Interviewer: How does a small helical binder grip a site that mixes charged side chains with aromatic rings and a glycine-rich turn? The target is a DUF4440 domain-containing protein from Xanthomonadales.

Target: MKPGLPLAVLLFATGLAHARDAAQDRRELLRAEAVLCHAFEVGDAATLGKGLTRDFTLTDSRGQVTDRAQNLDEVAKREPSYEMFRNHGQQVRLYGDAAIITGITSIKGHAGGAAFTGDFQYTDTWVRRDGHWVLAASHASRLAK

Starting binder: MTEEERAEEFLRSLRAFMKILRQIFGPLPNPDEMSPEERQEYEEMMRSFREAVEERAREARRE

Predicted complex (target, then binder):
Amino acid sequence: MKPGLPLAVLLFATGLAHARDAAQDRRELLRAEAVLCHAFEVGDAATLGKGLTRDFTLTDSRGQVTDRAQNLDEVAKREPSYEMFRNHGQQVRLYGDAAIITGITSIKGHAGGAAFTGDFQYTDTWVRRDGHWVLAASHASRLAK
Amino acid sequence: MTEEERAEEFLRSLRAFMKILRQIFGPLPNPDEMSPEERQEYEEMMRSFREAVEERAREARRE
């Protein structure tokens, strides 16, 4: 008795389904990231908090680590305040329910009333929790000019 | 606004300014090692902070 489908057809079909799942994950990740960038721009700590893991950490250009509560408090107080918080040049790497995004964050805003701009190279680690992508860790270094 | 509240606002502003300054220019910025464009940005940010502190002081005197 011959099989109903040749092995090559079955492997091709599973490859197409896997590729479609990856494309959907990339779109969802970039959408989730854009939501967090906007939350920083407008000082929406509630929205930002929904996008972070409970044990979230951010590591800055000097290796200083801040936790979830510290980052939410800063955003809620809008000090610093942002006029622009934009990620661009993103590359997404998928590892099942984990993902890495690298790219450039460009910022513009005020701190202590002083205007600033800056560009940073970042590496962000995302995890899927309850069907949603949430940010687990962020690391950014200033971009050399 | 009380003197204590004004002091707390100033300290928050100063901490935010210093944090952003260090993230953009590093922990011990040296203008002599900066490119001309980076130095201009640094000096503008420092001047803007001085102006913001002076404006805050003027506002406090009006109250």

Designer: It has to accommodate both charge and shape. All structures here, and the binding verdicts drawn from them, are computed rather than measured.

Interviewer: Each round mutates the parent sequence, the best binder so far. How do you rate Q23S/A52E?

Designer: Very harmful, most likely. In the parent, Q23 on helix 1 rests against target D60 and F120, and A52 on helix 2 against target G113. The variant cannot be placed reliably, and neither mutation can be blamed alone.

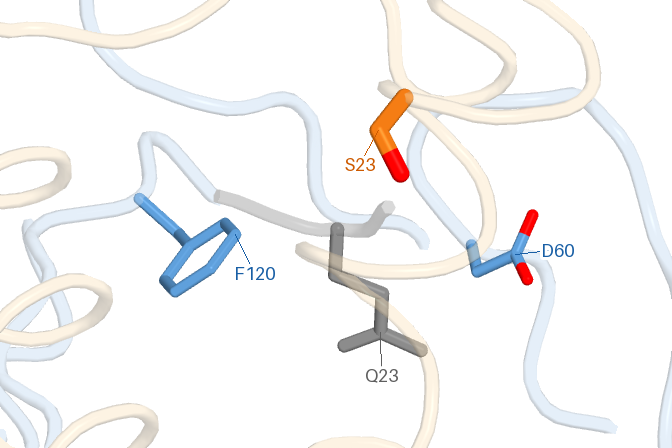
Q23S overlaid on the parent pose near target D60 and F120, with the old side chain gray, the new orange and target residues blue. The close-ups each come from a single predicted structure, whose polar contacts are dashed; the discussion ignores those that don't recur across predictions.

Interviewer: Does F17Y/R22Q/S48K bind less well than the parent sequence?

Designer: Yes, far less well in the prediction, with no convincing docking. R22Q removes a positive charge near target R62, but binder F17 and S48 both touch target A114, where larger polar replacements may fit poorly.

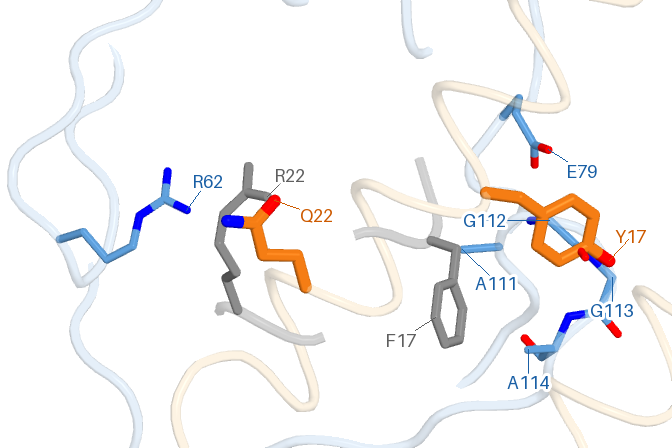
F17Y/R22Q overlaid on the parent pose near target R62 and A114.

Interviewer: Would Q23R/F49V be a step backward?

Designer: Yes, predicted binding worsens sharply and the pose becomes uncertain. Arginine may crowd target D60 and F120, while valine may not reach target G112 and A114 as F49 does.

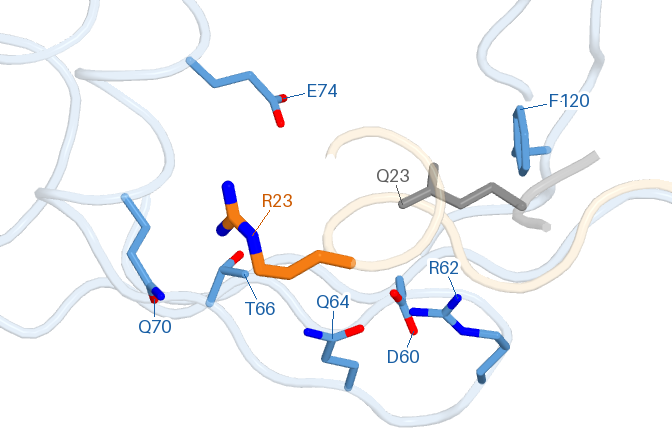
Q23R overlaid on the parent pose near target D60 and F120.

Interviewer: Rate F17Q on its own.

Designer: Very harmful, most likely. The ring lies against target A114, and with glutamine no dependable pose emerges. That suggests this spot needs a nonpolar face.

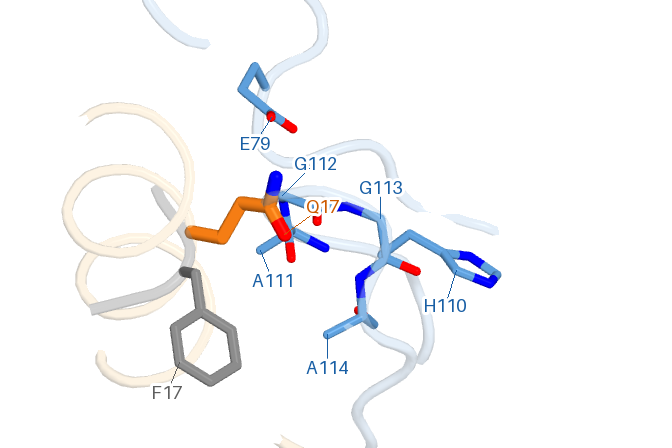
F17Q overlaid on the parent pose near target A111 and A114.

Interviewer: Does I24M weaken binding?

Designer: No, it is predicted to bind better and becomes the parent. Methionine keeps the contact with target F116 and the backbone hydrogen bond to target R142, and now also packs against R142, perhaps through its longer reach. Binder R22 gains a salt bridge to target D60.

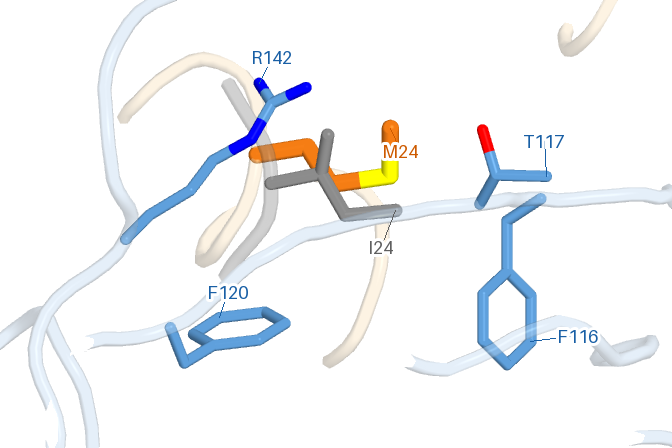
I24M beside target F116 and R142.

Interviewer: Would K19A set the binder back?

Designer: Yes, modelled binding worsens. Lysine forms a salt bridge with target E74, whereas short, uncharged alanine makes no lasting contact.

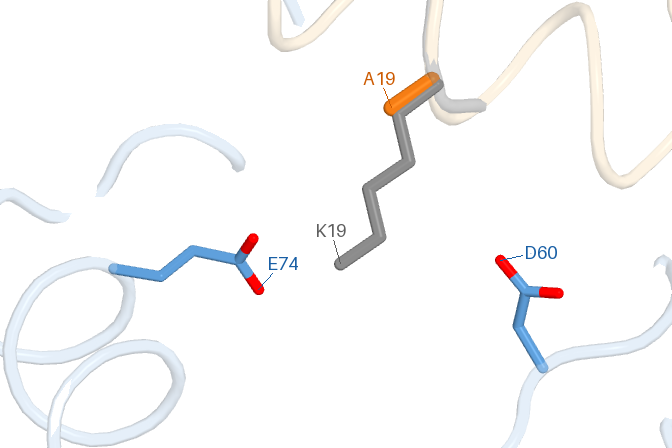
K19A beside target D60 and E74.

Interviewer: How does E41P/S48L rate?

Designer: Very harmful, most likely, with no trustworthy pose. The parent's E41 pairs with target R142 and K145, and its S48 hydrogen-bonds to the backbone of target G113. Neither replacement can do the same, and proline may also distort helix 2.

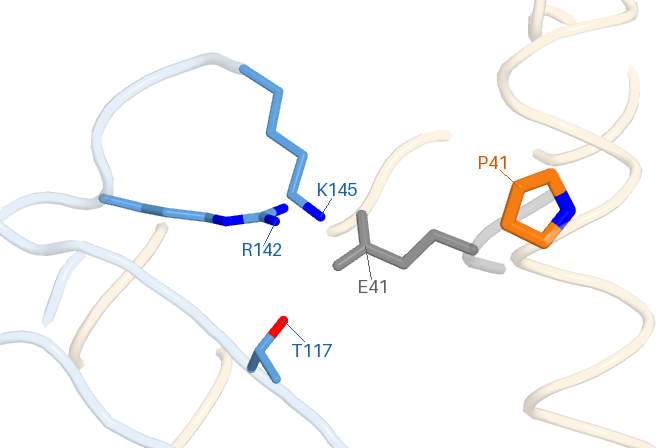
E41P overlaid on the parent pose near target R142 and K145.

Interviewer: Does A16S bind less well than the parent?

Designer: No, predicted binding improves, and it is carried forward. Alanine touches target E79 and P80. Serine stays against E79 and adds a hydrogen bond to it, a plausible gain for little extra bulk.

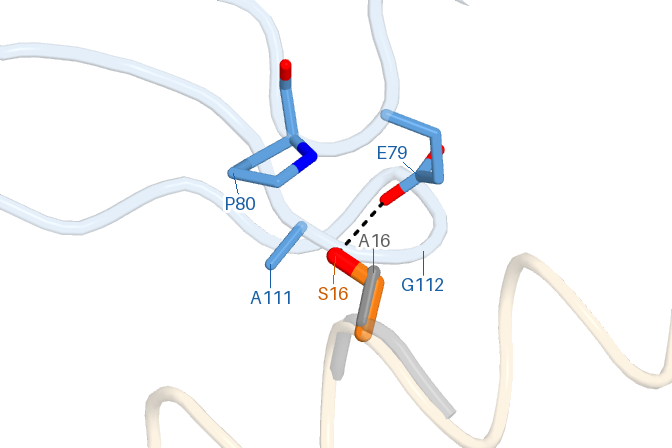
A16S beside target E79 and P80.

Interviewer: Would F25H be a step backward?

Designer: No, computationally more like standing still, so the parent stays. Phenylalanine only grazes target R142, and histidine finds no steady partner, though binder M24 picks up target F120.

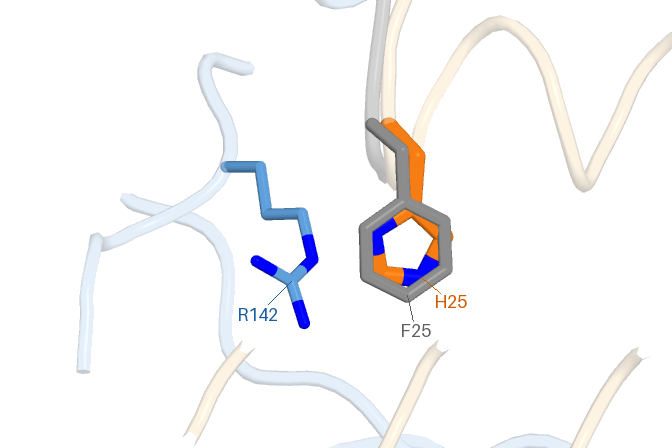
F25H beside target R142.

Interviewer: Rate F17I/F25D/S48E.

Designer: Very harmful, most likely, and its placement is unclear. Binder F17 and S48 both meet target A114, while F25 is peripheral. Losing the F17 ring is a reasonable suspect, but the two new acids could contribute.

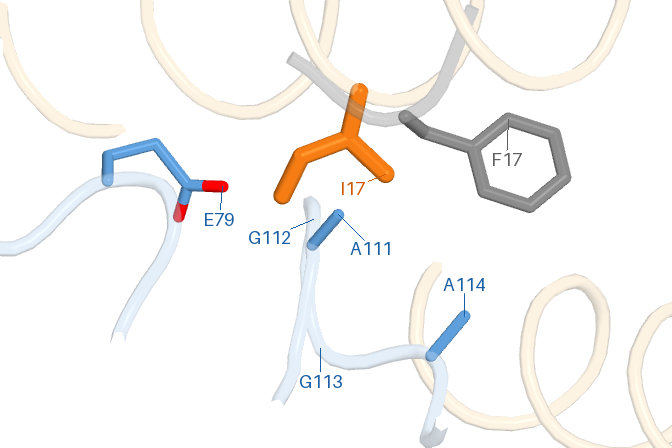
F17I overlaid on the parent pose near target G112 and A114.

Interviewer: Does Q23R alone bind less well?

Designer: Yes, far less well, by prediction. It trades glutamine's packing on target D60 for a salt bridge to target E74, and binder R12 loses touch with target K77 and E79. A new charge pair apparently cannot repay the disturbed fit.

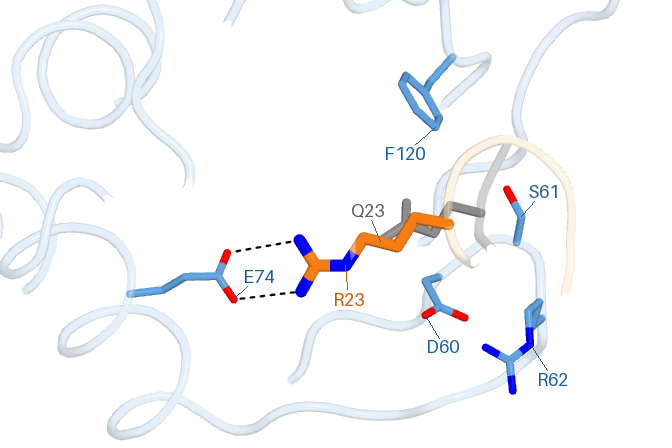
Q23R beside target D60 and E74.

Interviewer: Would R56K lose ground?

Designer: No, expected binding is about level, and the parent stays. Arginine merely brushes target G112 and lysine holds no contact, so little seems at stake.

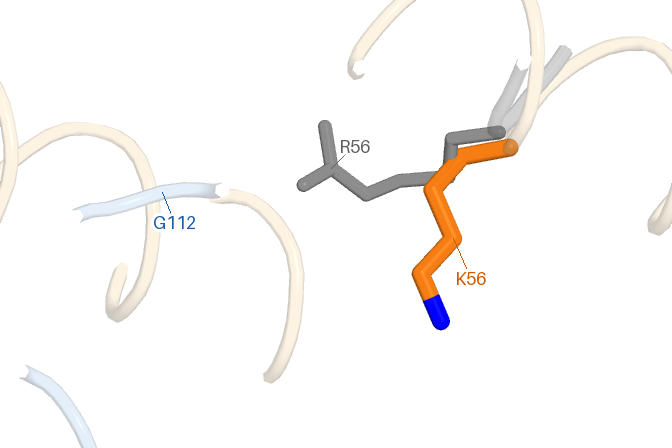
R56K beside target G112.

Interviewer: What is your rating of I20M?

Designer: Neutral, most likely, so I20 remains. Both nonpolar side chains cover target A111 and F116. Binder R22 loses a hydrogen bond to target Q64 without evident cost.

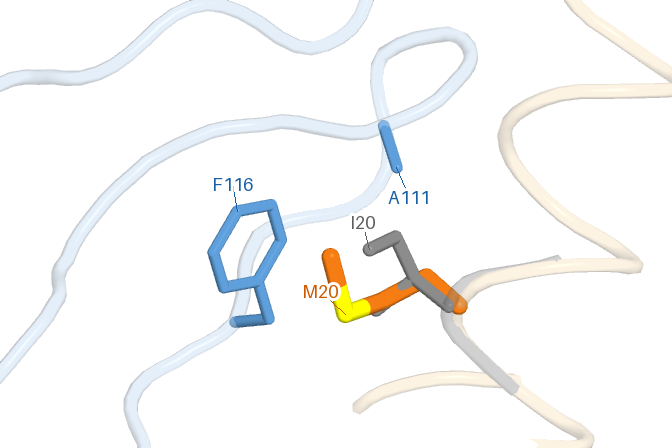
I20M beside target A111 and F116.

Interviewer: Does S13V/P27V/E41S bind less well?

Designer: Yes, predicted binding is much poorer. V13 leans on target G112, which serine only skims, and position 27 stays marginal at target R62. E41S loses the salt bridge to target R142, but binder E38 takes it over, so the contacts don't fully explain the drop.

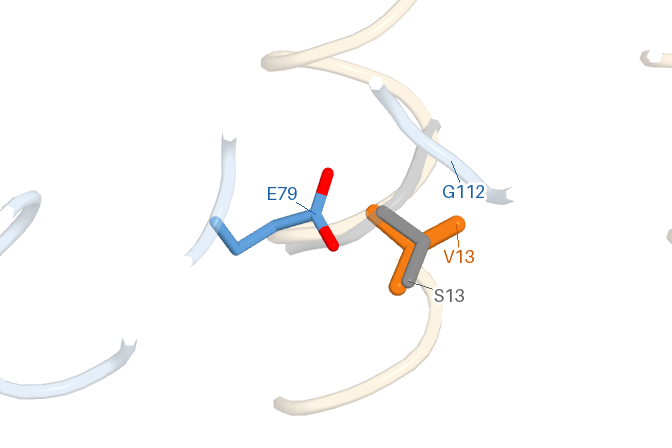
S13V beside target E79 and G112.

Interviewer: Would R12W/M45F be a step backward?

Designer: No, a predicted step forward, and both are kept. Tryptophan removes a positive charge beside target K77 and extends packing from K77 and E79 to D73 and E74. Phenylalanine keeps methionine's contact with target F116 and adds A114 and A115. Binder R15 also pairs with target E74. Either broad ring could be responsible.

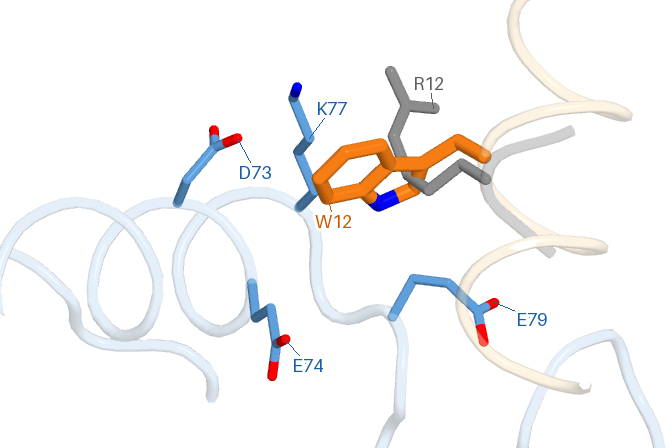
R12W beside target D73, E74, K77 and E79.

Interviewer: Rate F17L/I20T.

Designer: Very harmful, most likely. Leucine touches target A111 and G112 as well as A114, but threonine loses target P80 and brings a hydroxyl to a nonpolar patch. Binder R22 also loses its links to target D60 and Q64. The missing ring, the added polarity or both may be at fault.

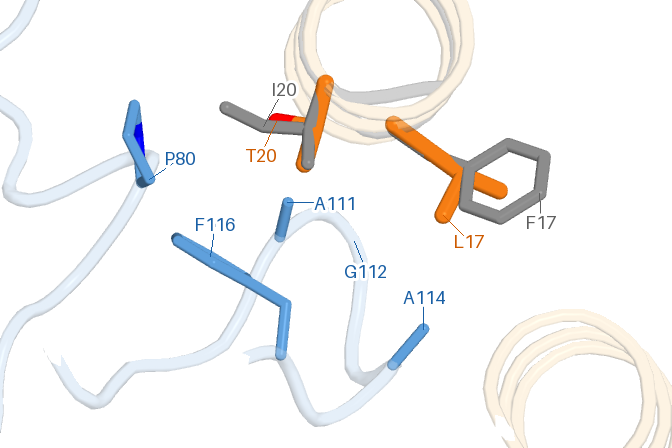
F17L/I20T beside target P80, A111, A114 and F116.

Interviewer: Does K19R/M24L/S48G bind less well than the parent?

Designer: No, it is predicted to bind better and is adopted. Arginine preserves the salt bridge to target E74. Leucine still packs against target F116 and R142, without the backbone hydrogen bond. Glycine gives up serine's hydrogen bond to target A115 and only grazes G113 and A114. With binder R22 also releasing target D60 and Q64, the contacts leave the gain unexplained.

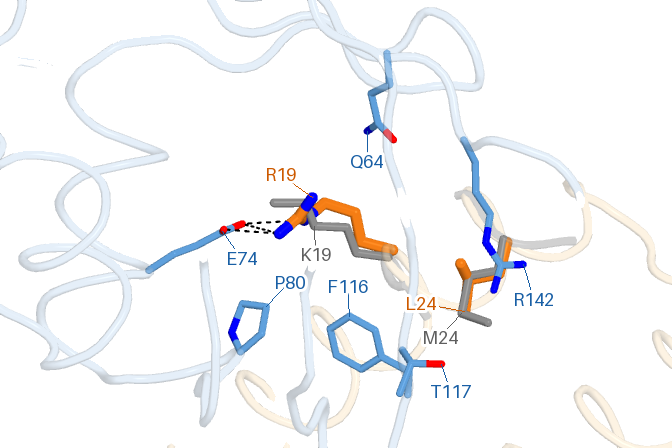
K19R/M24L beside target E74, F116 and R142.

Interviewer: Which design comes out best overall?

Designer: The one carrying R12W/A16S/K19R/I24L/M45F/S48G. It has a confidently modelled interface and is predicted to bind far better than the start.

Final binder: MTEEERAEEFLWSLRSFMRILRQLFGPLPNPDEMSPEERQEYEEFMRGFREAVEERAREARRE

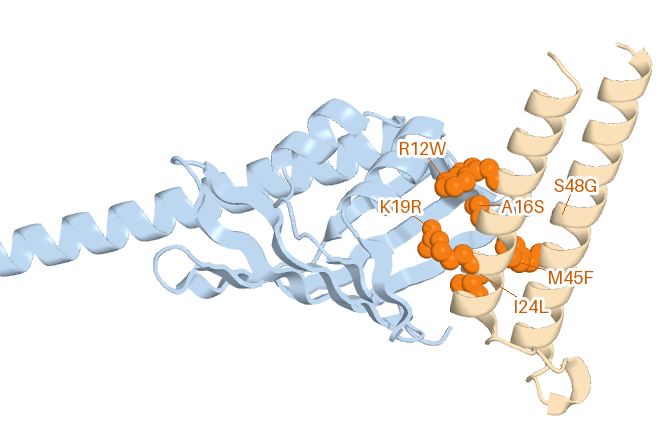
The final complex, with the target pale blue, the binder pale orange and side chains that differ from the start as orange spheres.

Interviewer: What does this target want from a binder?

Designer: The predictions favor nonpolar cover for the target's A111 to F116 stretch: phenylalanine at binder position 17, isoleucine or methionine at 20, and methionine or leucine at 24. The best design also places F45, G48, F49 and A52 there, and W12 against target K77 and E79, though none of these is tested alone.

Around that core, they favor serine at 16 for target E79, a positive side chain at 19 for target E74, glutamine at 23 against target D60, and probably an acid at 41 for target R142 and K145. Binder positions 25 and 56 seem to matter little. They argue against glutamine at 17, arginine at 23 and removing the charge at 19, and, less certainly, against a polar residue at 20 or proline in helix 2.